Client: The target is a calcium-binding protein from Nocardia: MSRHHIAARALLAALGTAAAVTLAAPAHAATTVGVRLNGTELRMSGSDFADDIEIGAESDGLTVTSRAATIFIGSDSGCERINDFKVRCRGATTIHAELGLGNDTFLNVTNRPGEISGNVGADNITGGAGDDTLRGGNGNDILDGAGGFDTVIGGNNLDTCIGENESLSCES

The starting design is a 79-residue minibinder: DPTFVFDRRTADRFVREFRGDPDFERALYAATTPDEVVRAIQRAFHRRRRRSISRSMLRLERRVLRAYAAGRLEVRLAR

Here is the predicted structure of the unmutated complex.
Amino acid sequence: MSRHHIAARALLAALGTAAAVTLAAPAHAATTVGVRLNGTELRMSGSDFADDIEIGAESDGLTVTSRAATIFIGSDSGCERINDFKVRCRGATTIHAELGLGNDTFLNVTNRPGEISGNVGADNITGGAGDDTLRGGNGNDILDGAGGFDTVIGGNNLDTCIGENESLSCES
Amino acid sequence: DPTFVFDRRTADRFVREFRGDPDFERALYAATTPDEVVRAIQRAFHRRRRRSISRSMLRLERRVLRAYAAGRLEVRLAR
Repeated sequence: MSRHHIAARALLAALGTAAAVTLAAPAHAATTVGVRLNGTELRMSGSDFADDIEIGAESDGLTVTSRAATIFIGSDSGCERINDFKVRCRGATTIHAELGLGNDTFLNVTNRPGEISGNVGADNITGGAGDDTLRGGNGNDILDGAGGFDTVIGGNNLDTCIGENESLSCES
Repeated sequence: DPTFVFDRRTADRFVREFRGDPDFERALYAATTPDEVVRAIQRAFHRRRRRSISRSMLRLERRVLRAYAAGRLEVRLAR
């Protein structure tokens, strides 16, 4: 009697440990670009590598196109897959992006406002026609608010900041 | 307030600044909507280092984007 109960409990502990390791695995930040919709805010996170991202407009939402990493969306993302490199988020009206590691490029070709952080790496960020907040983070970043009333924050290192209505911590 | 008319003369100014970018030239001259014009211009400016773009062209881009955001950009590039 007791040996079978001990073996079963040990087996359950091993399965629980394996399940915990599976649940702890990095979901989408290491090799993919992650995208989800939170209310009307499109949220994305870059991969750990150099990303090349474009945000486009449709009549009823926003698109994310990646020219480098594939895009991950979870089952509850609120977005739909067009292909491995493009997703559509209907109802999205604003953008929040964290580009992560790597020398990233990010372009918003819409008039929708965005909050874009380059984080680490030499990043090239263009905010589009809307009112934007651009944060370079670490590295020598290029931050262009383009149109609208923008807040541009270079962060650390030597940054190039461009915009009509910038609030600066930029060197040039 | 005044509509910004994006005509052939305006397009030619952008194309001269970005000579050697055939994707930009093709996209811009084929554009029929404000969205298409702005997408072409912003892609071209984003690929290019800002220091290599003349200040007059940077100001022209910003005027186009301001009109676009206000719904006052009109495209007249067809023939």

How does it sit?

Consultant: The structures and binding effects here all come from computation, not measurement. On the binder's helix 3, R39 and Q42 rest on target V109, R43 pairs with E54 and lies against L107, and H46 contacts T105, L107, N124 and T126. Binder loop residue R50 reaches target D144 and I162. On helix 4, R62 meets target E164, L65 covers A146 and G147, and Y68 lies against N111 and A129.

Client: Each step modifies the baseline, the best design so far. Rate R39T, R43W and R66K together.

Consultant: Very harmful, the prediction says. No reliable pose emerges. The substitutions change R39, which rests on target V109, R43, which pairs with target E54, and R66, which has no stable contact. Tryptophan cannot form that salt bridge, a plausible cost, but the blame cannot be divided.

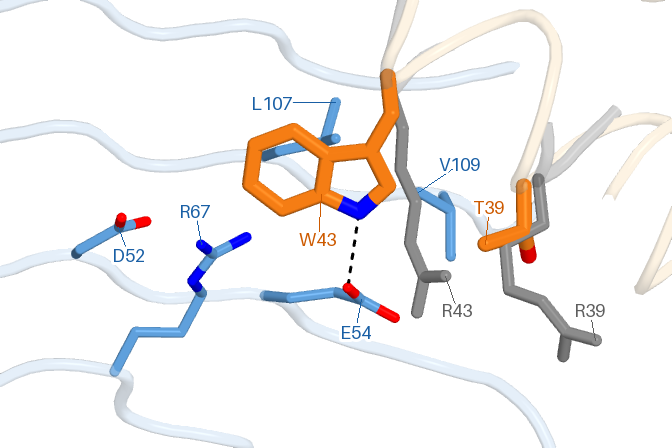
R43W and R39T near target E54, L107 and V109, with old side chains gray, new ones orange and target residues blue. Only one of the repeated predictions is pictured each time, with dashes for its possible hydrogen bonds; the discussion ignores those that don't recur across predictions.

Client: Tell me whether A69Y improves affinity.

Consultant: No, predicted affinity drops sharply. A69, on helix 4, only grazes target N111 and A129, and with tyrosine the complex has no dependable pose. There may be too little room for a ring.

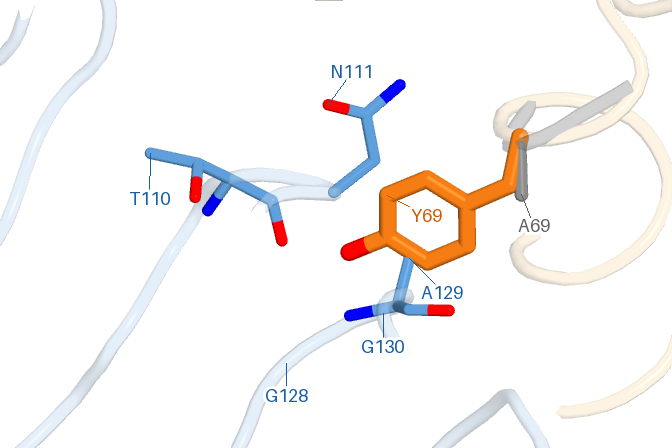
A69Y laid onto the earlier design's pose, near target T110, N111 and A129.

Client: Does the L58R variant bind less well than the baseline?

Consultant: No, it is predicted to bind better. L58, on helix 4, has no lasting contact, whereas arginine forms a salt bridge with target D144. A long, positive side chain appears to suit this acidic spot. L58R joins the baseline.

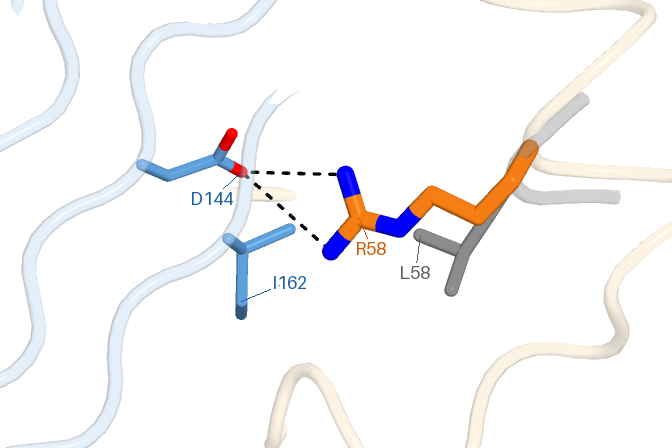
L58R with target D144 and I162.

Client: Evaluate L65V: better binder, worse binder, or equivalent?

Consultant: A much worse binder in the prediction, with no trustworthy pose. L65 lies across target A129, A146 and G147, whose small residues let a side chain approach the backbone. Valine probably falls short of that surface, and it is also less comfortable in a helix.

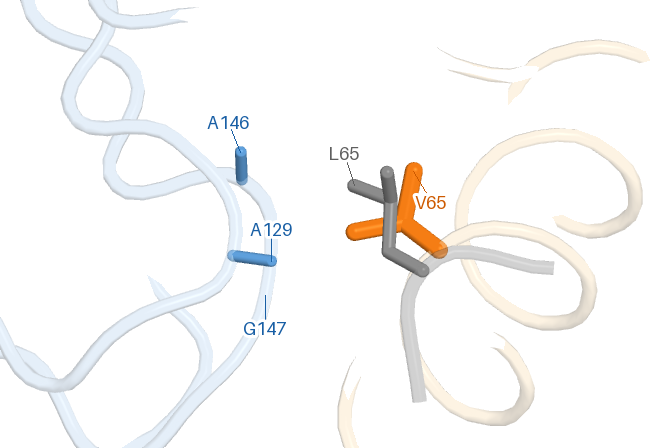
L65V with target A129, A146 and G147.

Client: Does combining Q42E, R43K and Y68R improve binding?

Consultant: No, it makes predicted binding far worse, and the pose becomes uncertain. In the baseline, Q42 touches target V109, R43 pairs with E54 despite the like charge of nearby R67, and Y68 rests on T110 and N111. Lysine keeps the charge but changes its reach, while the other substitutions put charges at uncharged contacts. Any could be responsible.

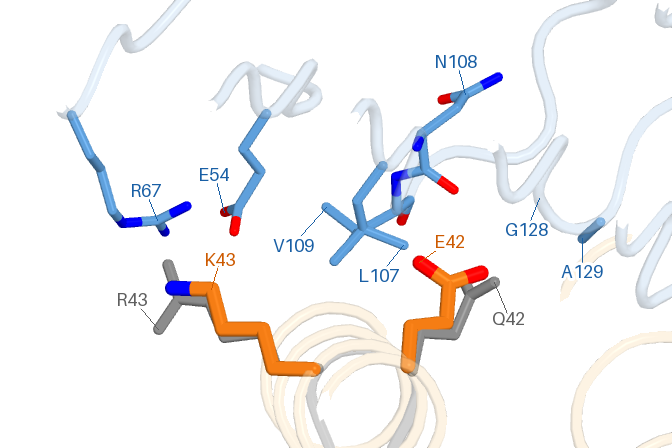
Q42E and R43K laid onto the earlier design's pose, near target E54, R67, L107 and V109.

Client: Rate R66G as a modification.

Consultant: Neutral, most likely. In the current baseline, R66 on helix 4 forms a salt bridge with target E164, and glycine loses it at no evident predicted cost. That pairing seems dispensable. The baseline keeps R66.

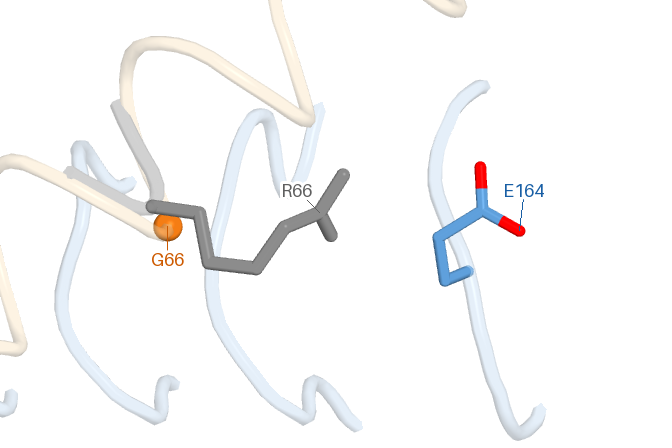
R66G with target E164.

Client: Tell me whether D35L raises affinity.

Consultant: No, computed affinity drops. D35, on helix 3, brushes target A57, and leucine brushes both A57 and V109. These faint contacts don't explain the loss.

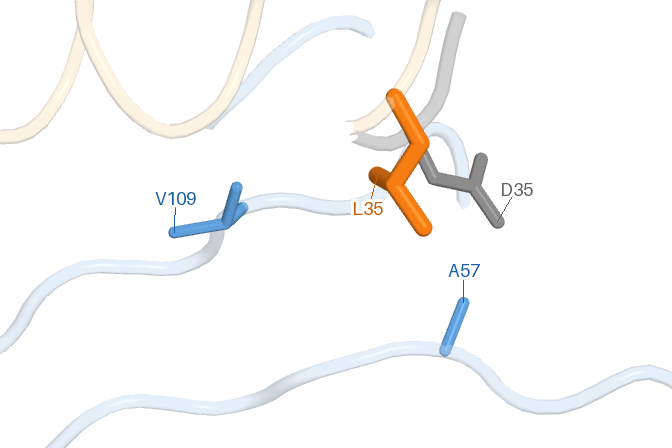
D35L with target A57 and V109.

Client: Does the E61R variant bind less well than the baseline?

Consultant: No, it is predicted to bind far better. E61, on helix 4, makes no stable contact, but arginine pairs with target D144 and lies against A146. Reversing the charge plausibly turns repulsion into attraction. Elsewhere, binder Q42 leaves V109 to hydrogen-bond with the G127 backbone, H46 leaves T105, and R66 loses E164. E61R is carried forward.

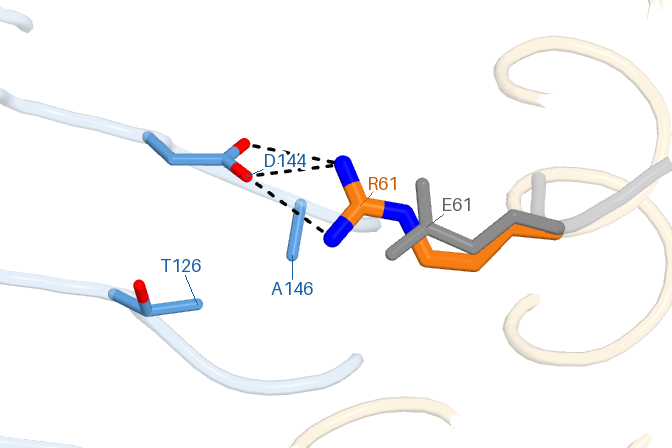
E61R with target T126, D144 and A146.

Client: Evaluate A70R: better, worse, or equivalent?

Consultant: Equivalent, as modelled. Neither alanine nor arginine at this helix 4 position engages the target, so the added charge apparently finds no partner. The baseline stands.

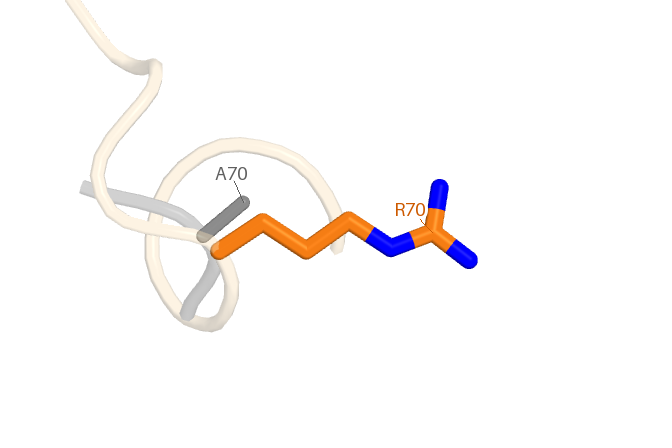
A70R, with no target residue close enough to draw.

Client: Do R49G, R50Q and R55K together improve binding?

Consultant: No, they are roughly neutral in the prediction. In the binder's loop, R49 rests on target I142, whereas glycine only skims I142 and I162. R50 by now just lies against I162, and glutamine keeps that contact while hydrogen-bonding to D144. On helix 4, R55K loses a faint touch on E164. Gains and losses may cancel, and none of these is kept.

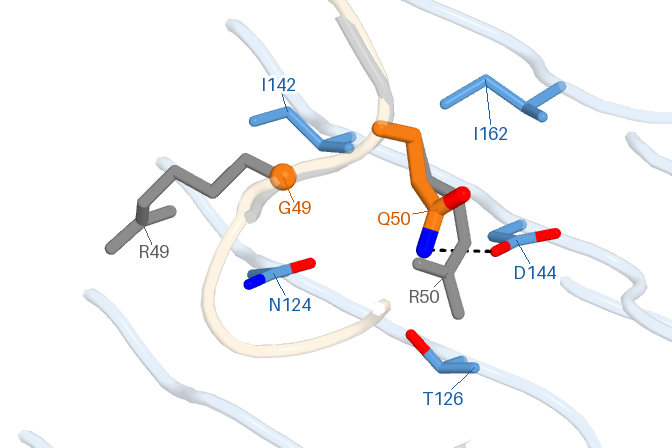
R50Q and R49G near target I142, D144 and I162.

Client: Rate R59Y, R61F and A69L together.

Consultant: Very harmful, most likely, with no reliable pose predicted. Phenylalanine cannot reproduce the salt bridge from R61 to target D144. Leucine may crowd N111 and A129, as tyrosine might at position 69, and R59 only grazes E164. The individual effects remain unresolved.

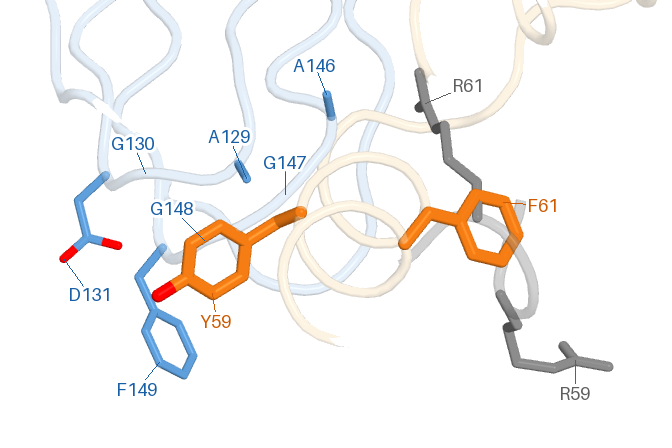
R61F and R59Y laid onto the earlier design's pose, near target A146, G147 and G148.

Client: Tell me whether A30G improves affinity.

Consultant: No, predicted affinity is steady. Position 30 is on helix 2, and neither residue there holds any contact with the target. The baseline keeps alanine.

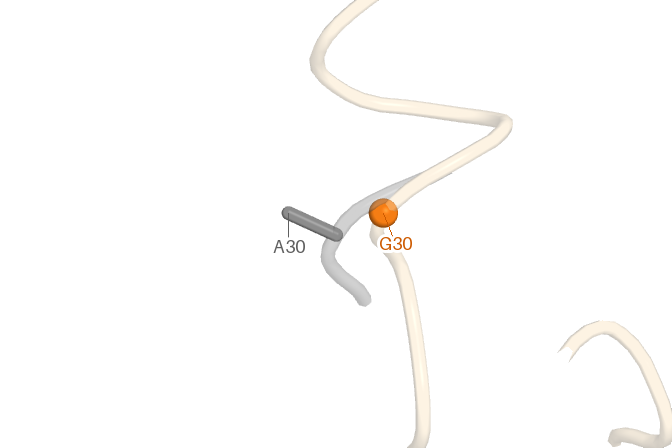
A30G, with no target residue near enough to show.

Client: Does the R66Q variant bind less well than the baseline?

Consultant: No, it is expected to bind about as well. Neither R66 nor glutamine has a stable contact here, although binder R62 gains a salt bridge with target E164. As with glycine, position 66 seems tolerant. The baseline is unchanged.

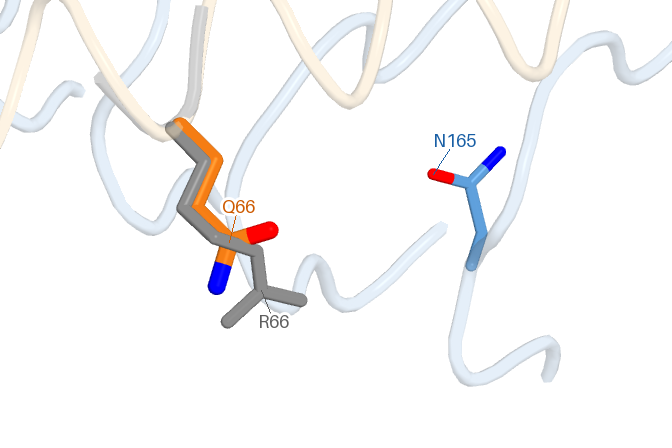
R66Q with target N165.

Client: Evaluate V38R: better, worse, or equivalent?

Consultant: Far worse, by prediction. V38, on helix 3, just brushes target V109, while arginine hydrogen-bonds to its backbone and lies against A129. Binder Q42, R43 and H46 gain contacts too, but R61 loses A146, L65 loses A129 and Y68 loses T110. The longer side chain may disturb the seating of helix 4, outweighing those gains.

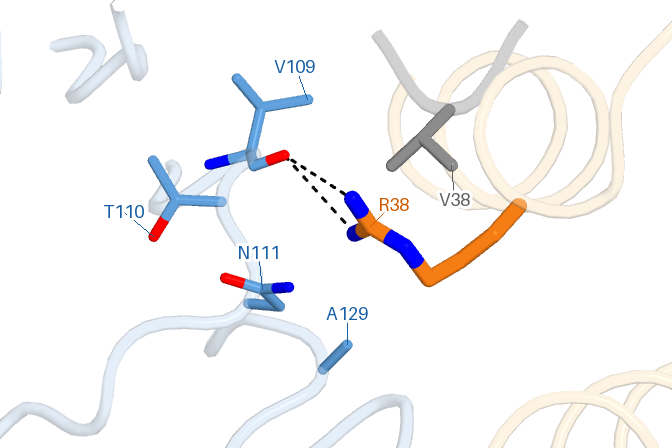
V38R with target V109, T110, N111 and A129.

Client: Do R50N, S52G and A70R together improve binding?

Consultant: Yes, predicted binding improves, and all are kept. In the loop, R50 touches target I162, while asparagine nestles against both D144 and I162. Positions 52 and 70 have no stable contact before or after. A70R alone is neutral, which points toward the loop, where glycine may ease a turn, but neither loop substitution is isolated.

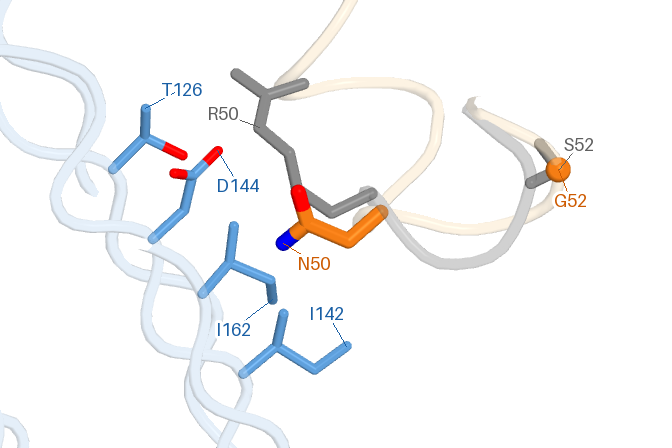
R50N and S52G near target T126, I142, D144 and I162.

Client: Which design comes out best?

Consultant: This last one, carrying R50N, S52G, L58R, E61R and A70R. It is predicted to bind far better than the start, with a confidently modelled interface: DPTFVFDRRTADRFVREFRGDPDFERALYAATTPDEVVRAIQRAFHRRRNRGISRSMRRLRRRVLRAYARGRLEVRLAR

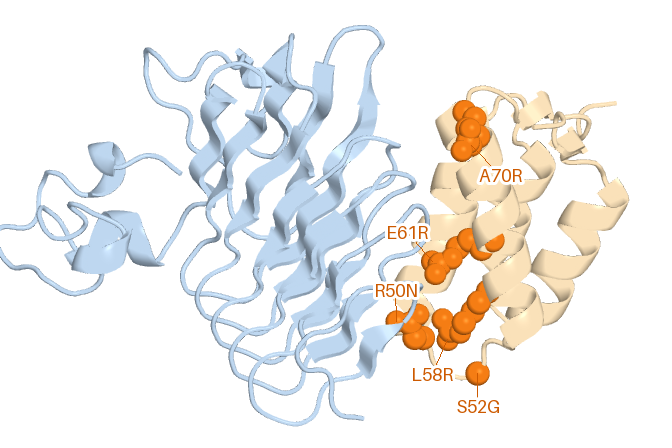
The whole final complex, with the target pale blue, the binder pale orange and side chains that differ from the start as orange spheres.

Client: What does this target want from a binder?

Consultant: The predictions favor arginines on helix 4 facing the target's acidic patch. R61 pairs with D144, and R62 pairs with E164 while hydrogen-bonding to the backbone of A146 and G148. Arginine is also favored at 58, though it finally rests on I162 rather than pairing with D144. Beside them, leucine at 65 covers A129, A146 and G147, and Y68 lies on T110 and N111.

On helix 3, the modelled interface uses R39 against target V109, Q42 bonding to the G127 backbone, R43 pairing with E54, and H46 bonding to N124 and T126, though none is varied alone. In the loop, R49 rests on N124 and I142, and a compact, polar N50 fits against D144 and I162.

The predictions argue against shortening L65, putting bulk at 69, arginine at 38 or leucine at 35, and against the combinations that replace R43 or R61. Binder positions 30, 66 and 70 appear to tolerate change.